# Designing a minibinder against a DUF1428 protein

The target is a DUF1428 domain-containing protein from Bdellovibrionota.

Target sequence: MGKYLDICIQPVPKKNVADYRKTTKIVGQLLIKHGALSSSDYVADDKNATSLSFPKKIKTKSNEVLIVAMAEFKSATHRQQVFNKMLKDPRMVKLDMEPAWMDTDRALFGGFKLLVKVK

Starting binder sequence: MEREEIVRELKRQYRRIVRQTGIRPGDISDLLSTSSPHWFKMLFVLAKALQVFSEEEIFEIVLE

Co-folded model of the target and the binder:
């Protein structure tokens, strides 16, 4: 069975990381509740980032960290089913529409089908 | 959240998606399948909008 991966990469101001973490924990819990296979966020750890690195390419500022959010689904269709259910969940409705940390102009997003898996 | 604020954010985020992708999604399924990170913010906006508008009304608002 193929898997489907959503990735979102975005800079987050250091002062807003605690608020980001709180929000993404709720979103991740809702994803899992409604059938996602996994949800996780990682902070970039590029101590000697070059011009070709993700932090440099996305123009991460000195007062920011770069965060990658990932979620796995059974398929693109399954992903849509999960998001449709989330939209109706009361916890989703209560989240802020305009969090201070959200910079959609620099954020990068993509969905990917599984090509190869090695165990 | 006031109806006016929801409408303003729906239009704003929808316009950003169209500007970035060149695509004008016609329903929620198409909107959430775009390769624009603005759909992610739209997810938060849509959750609120669906409390006061139908999907049909939402797309009447944003396609006007």
């Amino acid at each position: 069975m193929g898997k489907y991966l959503d990735i979102c990469i975005q800079p987050v101001p250091k002062k807003n990381v605690a608020d980001y973490r709180k929000t993404t924990k709720i979103v991740g819990q809702l994803l899992i509740k409604h059938g996602a296979l996994s949800s996780s966020d990682y902070v970039a750890d590029d101590k000697n980032a070059t011009s070709l690195s993700f932090p440099k390419k996305i123009k991460t500022k000195s007062n920011e960290v770069l965060i990658v959010a990932m979620a796995e689904f059974k398929s693109a269709t399954h992903r849509q089913q999960v998001f449709n259910k989330m939209l109706k969940d009361p916890r989703m409705v209560k989240l802020d529409m305009e969090p201070a940390w959200m910079d959609t102009d620099r954020a990068l997003f993509g969905g990917f089908k599984l090509l190869v898996k090695v165990k | 959240m006031e109806r006016e604020e929801i409408v303003r954010e729906l239009k704003r985020q929808y316009r950003r998606i169209v500007r970035q992708t060149g695509i004008r999604p016609g329903d929620i399924s198409d909107l959430l399948s775009t390769s624009s990170p603005h759909w992610f913010k739209m997810l938060f906006v849509l959750a609120k909008a669906l409390q006061v508008f139908s999907e049909e009304e939402i797309f009447e608002i944003v396609l006007e």

All structures here, and all gains, losses and neutral effects, are computed rather than measured.

## His38 to Leu, Lys48 to Ile

What happens when the starting binder, the first template, has two polar residues in helix 3 made hydrophobic?

Result: Predicted binding is about the same, so the template stays. Leu38 and Ile48 lie against target Thr104 and Val93 respectively, but the old hydrogen bonds to Thr104 and to the backbone of Val93 and Leu95 are gone. Nonpolar contact may offset that loss.

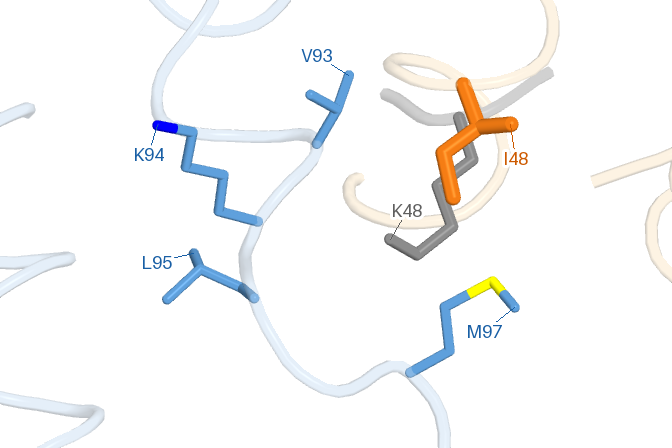
Binder Lys48 to Ile near target Val93, Leu95 and Met97, with the old side chain gray, the new one orange and target residues blue. Throughout, dashed lines are the polar contacts of just the one model drawn; the text follows the consensus of the predictions, so the two can differ.

## Leu32 to Tyr, Phe44 to Tyr

How does the binder fare with tyrosine at both positions?

Result: The variant is disfavored by the calculation. In the template, Leu32 makes a backbone hydrogen bond to target Arg79, and Phe44 sits among target Val27, Met92 and Met102. A hydroxyl may be costly in that oily setting, but the variant cannot be placed reliably, so its contacts are unknown.

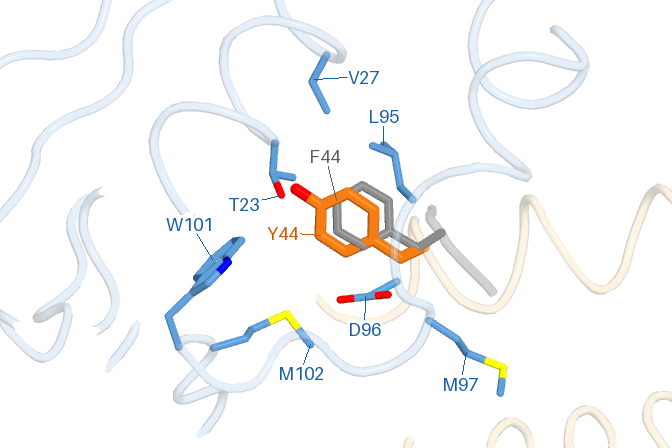
Binder Phe44 to Tyr, with target Thr23, Val27, Met97 and Met102.

## Leu32 to Phe, Leu43 to Gly

What if one binder leucine becomes aromatic and another loses its side chain?

Result: This pair is predicted to diminish binding. Phe32 reaches target Leu87 but gives up the bond to Arg79. Leu43 rests against target Phe83, Leu87 and Met92, whereas glycine only grazes the last two, probably leaving a gap and loosening helix 3.

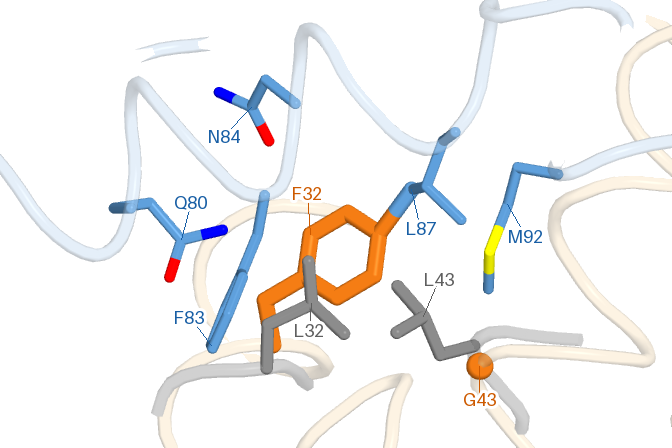
Binder Leu32 to Phe and Leu43 to Gly, with target Phe83, Leu87 and Met92.

## Ile23 to Pro, Lys41 to Glu

What comes of a proline in a binder loop and a charge reversal in helix 3?

Result: The variant is expected to be a weaker binder. Glu41 still touches target Met102 and Thr104, but loses lysine's salt bridge to target Glu98 and may repel it. Binder position 23 makes no lasting target contact in either form.

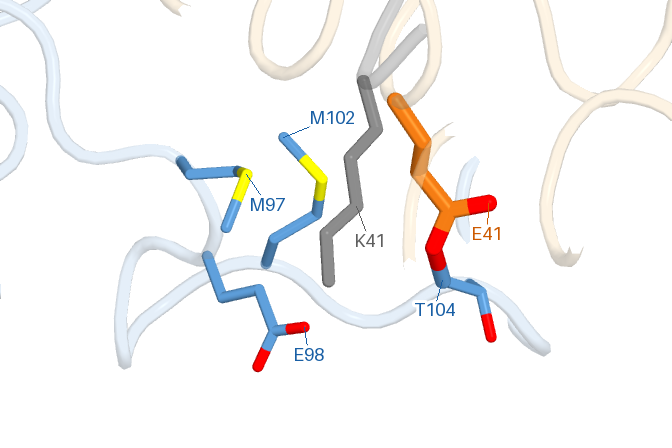
Binder Lys41 to Glu, with target Glu98, Met102 and Thr104.

## Glu5 to Asp, Leu43 to Tyr

How does the binder respond to a shorter acid in helix 1 and a ring at position 43?

Result: These mutations are predicted to boost binding, and the variant becomes the template. Tyr43 keeps leucine's contacts with target Phe83, Leu87 and Met92, adds Met86, and hydrogen-bonds to the backbone of Phe83 and Leu87. Asp5 merely loses a glancing contact with target Met97, so position 43 is the likelier contributor, though the two are not separated.

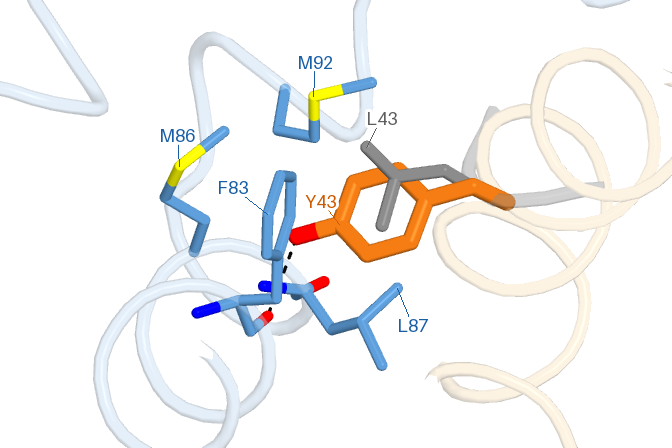
Binder Leu43 to Tyr, with target Phe83, Met86, Leu87 and Met92.

## Phe40 to Tyr, Val45 to Leu

What is the effect of modestly enlarging two side chains in the binder's helix 3?

Result: The variant is inferior by the score. Position 40 still meets target Cys8 and Phe109, and position 45 still meets target Met97, so these contacts do not explain the decline. Binder Phe44 loses touch with target Thr23, perhaps reflecting a disturbed fit.

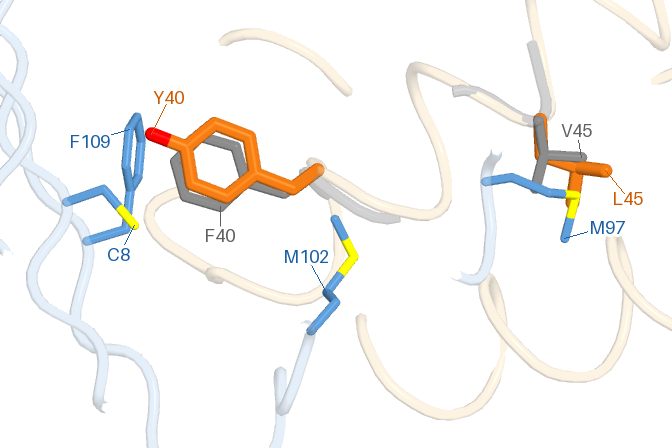
Binder Phe40 to Tyr and Val45 to Leu, with target Cys8, Met97 and Phe109.

## Arg16 to Ile, Lys41 to Trp

What if two positive binder residues become hydrophobic?

Result: The exchange is predicted to impair binding. It removes the salt bridges from Arg16 to target Asp105 and from Lys41 to target Glu98. Ile16 finds no stable partner, and Trp41 retains only the contacts with target Met102 and Thr104. This acidic loop appears to prefer positive charge opposite it.

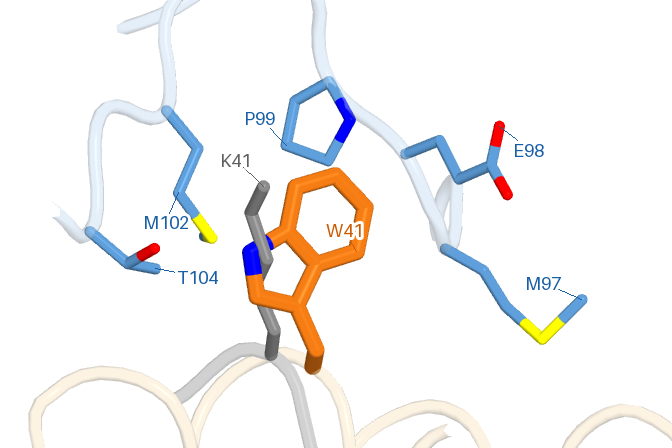
Binder Lys41 to Trp, with target Glu98, Met102 and Thr104.

## Ser29 to Asp, Tyr43 to Phe

What follows from adding an acid to the binder's helix 2 and removing the hydroxyl at position 43?

Result: The calculation favors this variant, which becomes the template. Asp29 keeps the backbone hydrogen bond to target Gln80 and adds a hydrogen bond to target Asn84. Phe43 loses tyrosine's hydrogen bonds yet covers the same hydrophobic patch, suggesting the hydroxyl is dispensable. Either mutation could account for the gain.

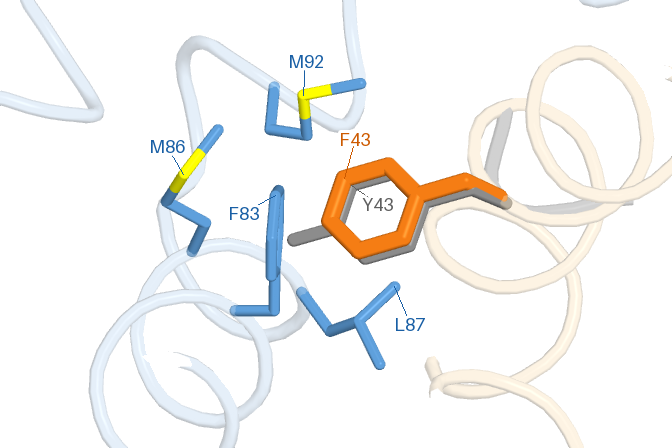
Binder Tyr43 to Phe, with target Phe83, Met86, Leu87 and Met92.

## Ile6 to Val, Ala47 to Met

How does the binder fare with a shorter side chain in helix 1 and a longer one in helix 3?

Result: It is expected to be a far weaker binder. Ala47 fits against target Met92 and Val93; methionine reaches Leu87 and Met97 but leaves Val93. Binder Phe44 also loses target Thr23 and Met92, which suggests crowding. Val6 gives up only a faint contact with target Met97.

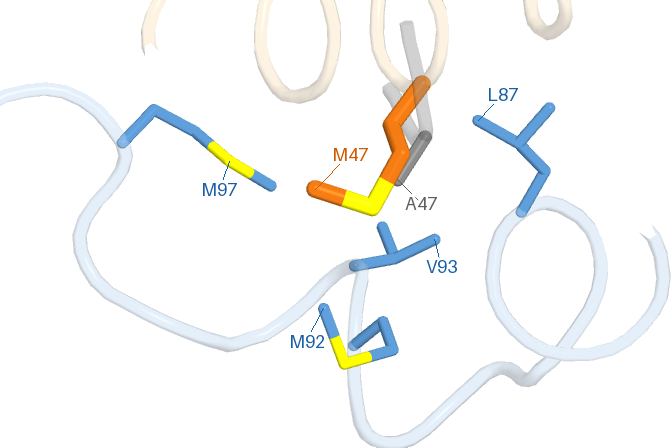
Binder Ala47 to Met, with target Leu87, Met92, Val93 and Met97.

## Leu32 to Met, Phe43 to Leu

What happens when binder position 43 returns to leucine alongside a methionine in helix 2?

Result: Predicted binding is essentially unchanged, and the template is kept. Leu43 touches the same target residues as phenylalanine. Met32 preserves the contacts with target Arg79 and Phe83 and adds Gln80. A ring at 43 therefore seems optional, although methionine could be masking a loss.

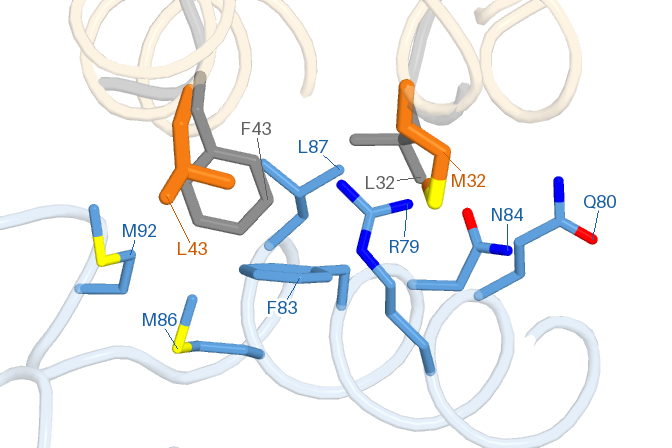
Binder Phe43 to Leu and Leu32 to Met, with target Arg79, Gln80, Phe83 and Leu87.

## Leu32 to Ser, Lys41 to Asn

What do smaller, uncharged polar residues do at these binder positions?

Result: They are predicted to diminish binding greatly. Ser32 keeps the backbone bond to target Arg79 but no longer reaches Phe83. Asn41 stays against target Met102 and hydrogen-bonds to Thr104, while losing Glu98. The new bond apparently cannot make up for the lost packing and charge.

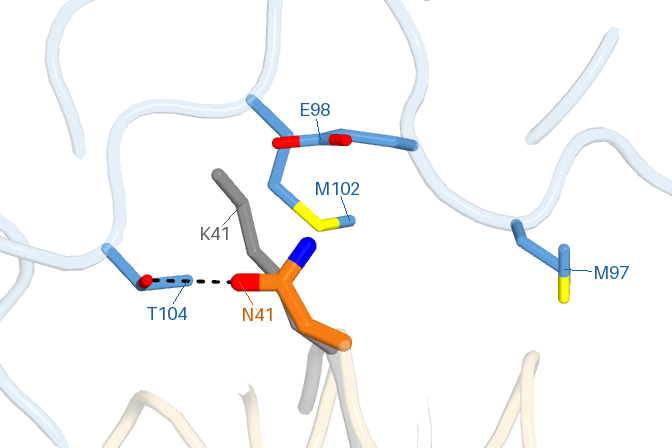
Binder Lys41 to Asn, with target Glu98, Met102 and Thr104.

## Ala47 to Ile, Leu50 to Met

What if the binder carries a branched residue at 47 and a flexible one a turn later?

Result: The calculation strongly disfavors the pair. Ile47 adds target Leu87 to alanine's partners, and Met50 touches Leu87 as leucine does. However, binder Phe44 loses target Thr23, and binder Lys48 loses its bond to the backbone of target Leu95. As with methionine, bulk at 47 may keep the helix from seating closely.

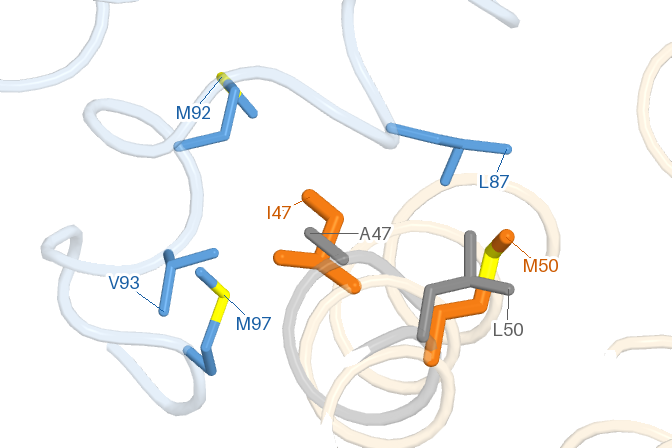
Binder Ala47 to Ile and Leu50 to Met, with target Leu87, Met92 and Val93.

## Val45 to Ile, Leu46 to Asp

How does the binder's helix 3 respond to a conservative swap beside a new negative charge?

Result: The variant is far inferior by the score. In the template, Val45 lies against target Met97, and Leu46 only brushes target Leu87. No dependable bound structure emerges for the variant. One possibility is that aspartate, charged and a poor helix former, destabilizes the binder's own fold.

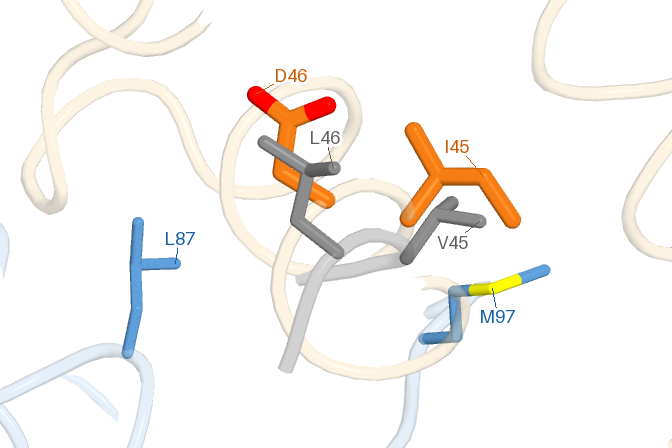
Binder Val45 to Ile and Leu46 to Asp, with target Leu87 and Met97.

## Ser35 to Ala, Lys41 to Pro

What comes of alanine in a binder loop and proline within helix 3?

Result: Together they are predicted to impair binding. Ser35 only skims target Phe109, whereas Ala35 gains a backbone hydrogen bond to target Arg79. Pro41 trades target Glu98 for Thr104, and binder Pro37 and His38 lose target Ala107 and Thr104 respectively. Proline may distort the start of the helix as well as removing a charge.

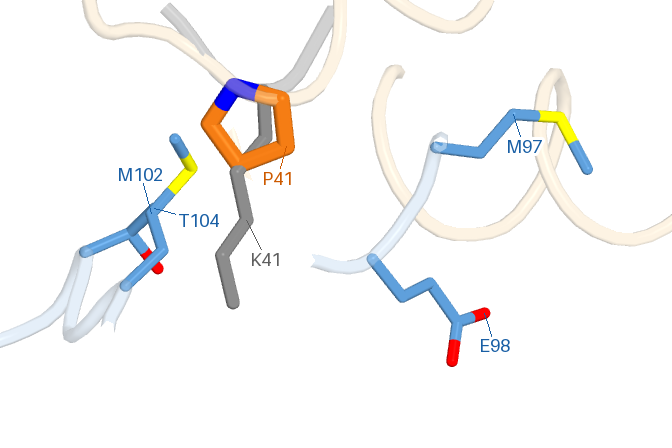
Binder Lys41 to Pro, with target Glu98, Met102 and Thr104.

## Trp39 to Val, Glu64 to Ser

What if the binder gives up a large interface ring and its terminal glutamate?

Result: The variant is expected to be a stronger binder and becomes the template. Trp39 leans on target Phe83 and Phe109, while Val39 has no persistent target contact, nor does position 64 in either form. Binder Leu32 also loses target Phe83. The contacts do not explain the gain, and neither mutation can be credited alone.

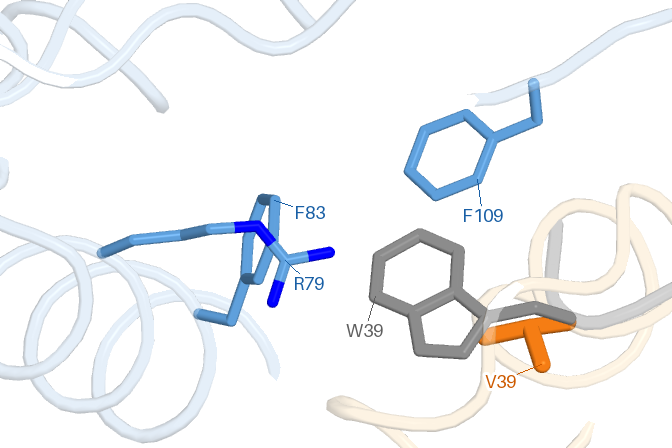
Binder Trp39 to Val, with target Arg79, Phe83 and Phe109.

## His38 to Tyr, Phe44 to Val

What happens when binder position 38 grows and position 44 shrinks?

Result: The calculation disfavors this variant, so the template stays. The binder shifts, and Tyr38 leaves histidine's partners, target Thr104 and Asp105, for a site that includes Cys8, Val27, Leu31 and Met70. Val44 keeps target Leu95 and Met97 but loses Thr23, Met92 and Met102, and binder Arg16 loses its salt bridge. The new contacts apparently do not repay these losses.

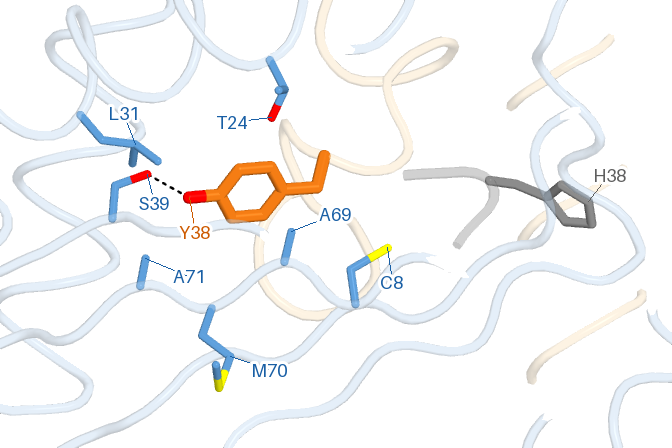
Binder His38 to Tyr, with the old binder laid onto the new pose, near target Cys8, Leu31, Ser39 and Met70.

## The resulting design

The best design carries Glu5 to Asp, Ser29 to Asp, Trp39 to Val, Leu43 to Phe and Glu64 to Ser. It is expected to be a far stronger binder than the start, and its interface is modelled with confidence.

Final binder sequence: MEREDIVRELKRQYRRIVRQTGIRPGDIDDLLSTSSPHVFKMFFVLAKALQVFSEEEIFEIVLS

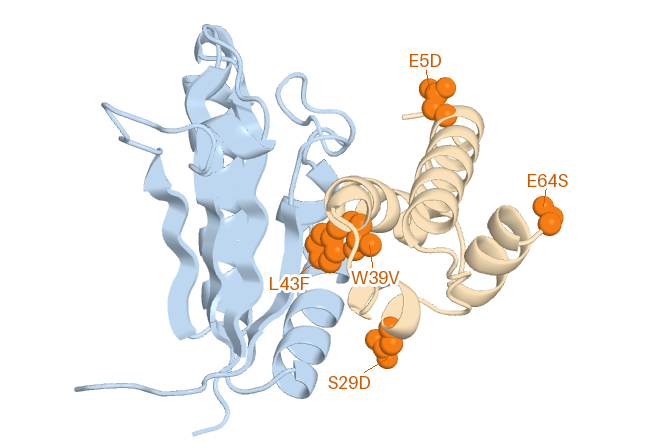
The whole final complex, with the target pale blue, the binder pale orange and side chains that differ from the start as orange spheres.

## What does this target want from a binder?

The predictions favor a hydrophobic face on helix 3, although paired mutations make each single-position preference an inference. Binder position 43 suits a large hydrophobic residue against target Phe83, Met86, Leu87 and Met92; phenylalanine, tyrosine and leucine all serve. Binder Phe40, against target Cys8 and Phe109, and binder Phe44, among target Met92, Met97 and Met102, are best left as phenylalanine. Position 47 should stay small beside target Met92 and Val93, and position 39 needs no large ring.

Around that face, the predictions favor positive charge near target Glu98 and Asp105, which pair with binder Arg12 and Arg16 in the final model. Every variant replacing binder Lys41 is disfavored, even though its contact with Glu98 is absent from that model. Binder Asp29, His38 and Lys48 supply hydrogen bonds, though the last two can be made hydrophobic together with little predicted change.

The predictions argue against bulk at 47, glycine at 43, tyrosine at 40 or 44, valine at 44, acids at 41 or 46, and proline at 41. Added contacts are no guarantee of better predicted binding, especially when they come at the expense of Phe44's fit.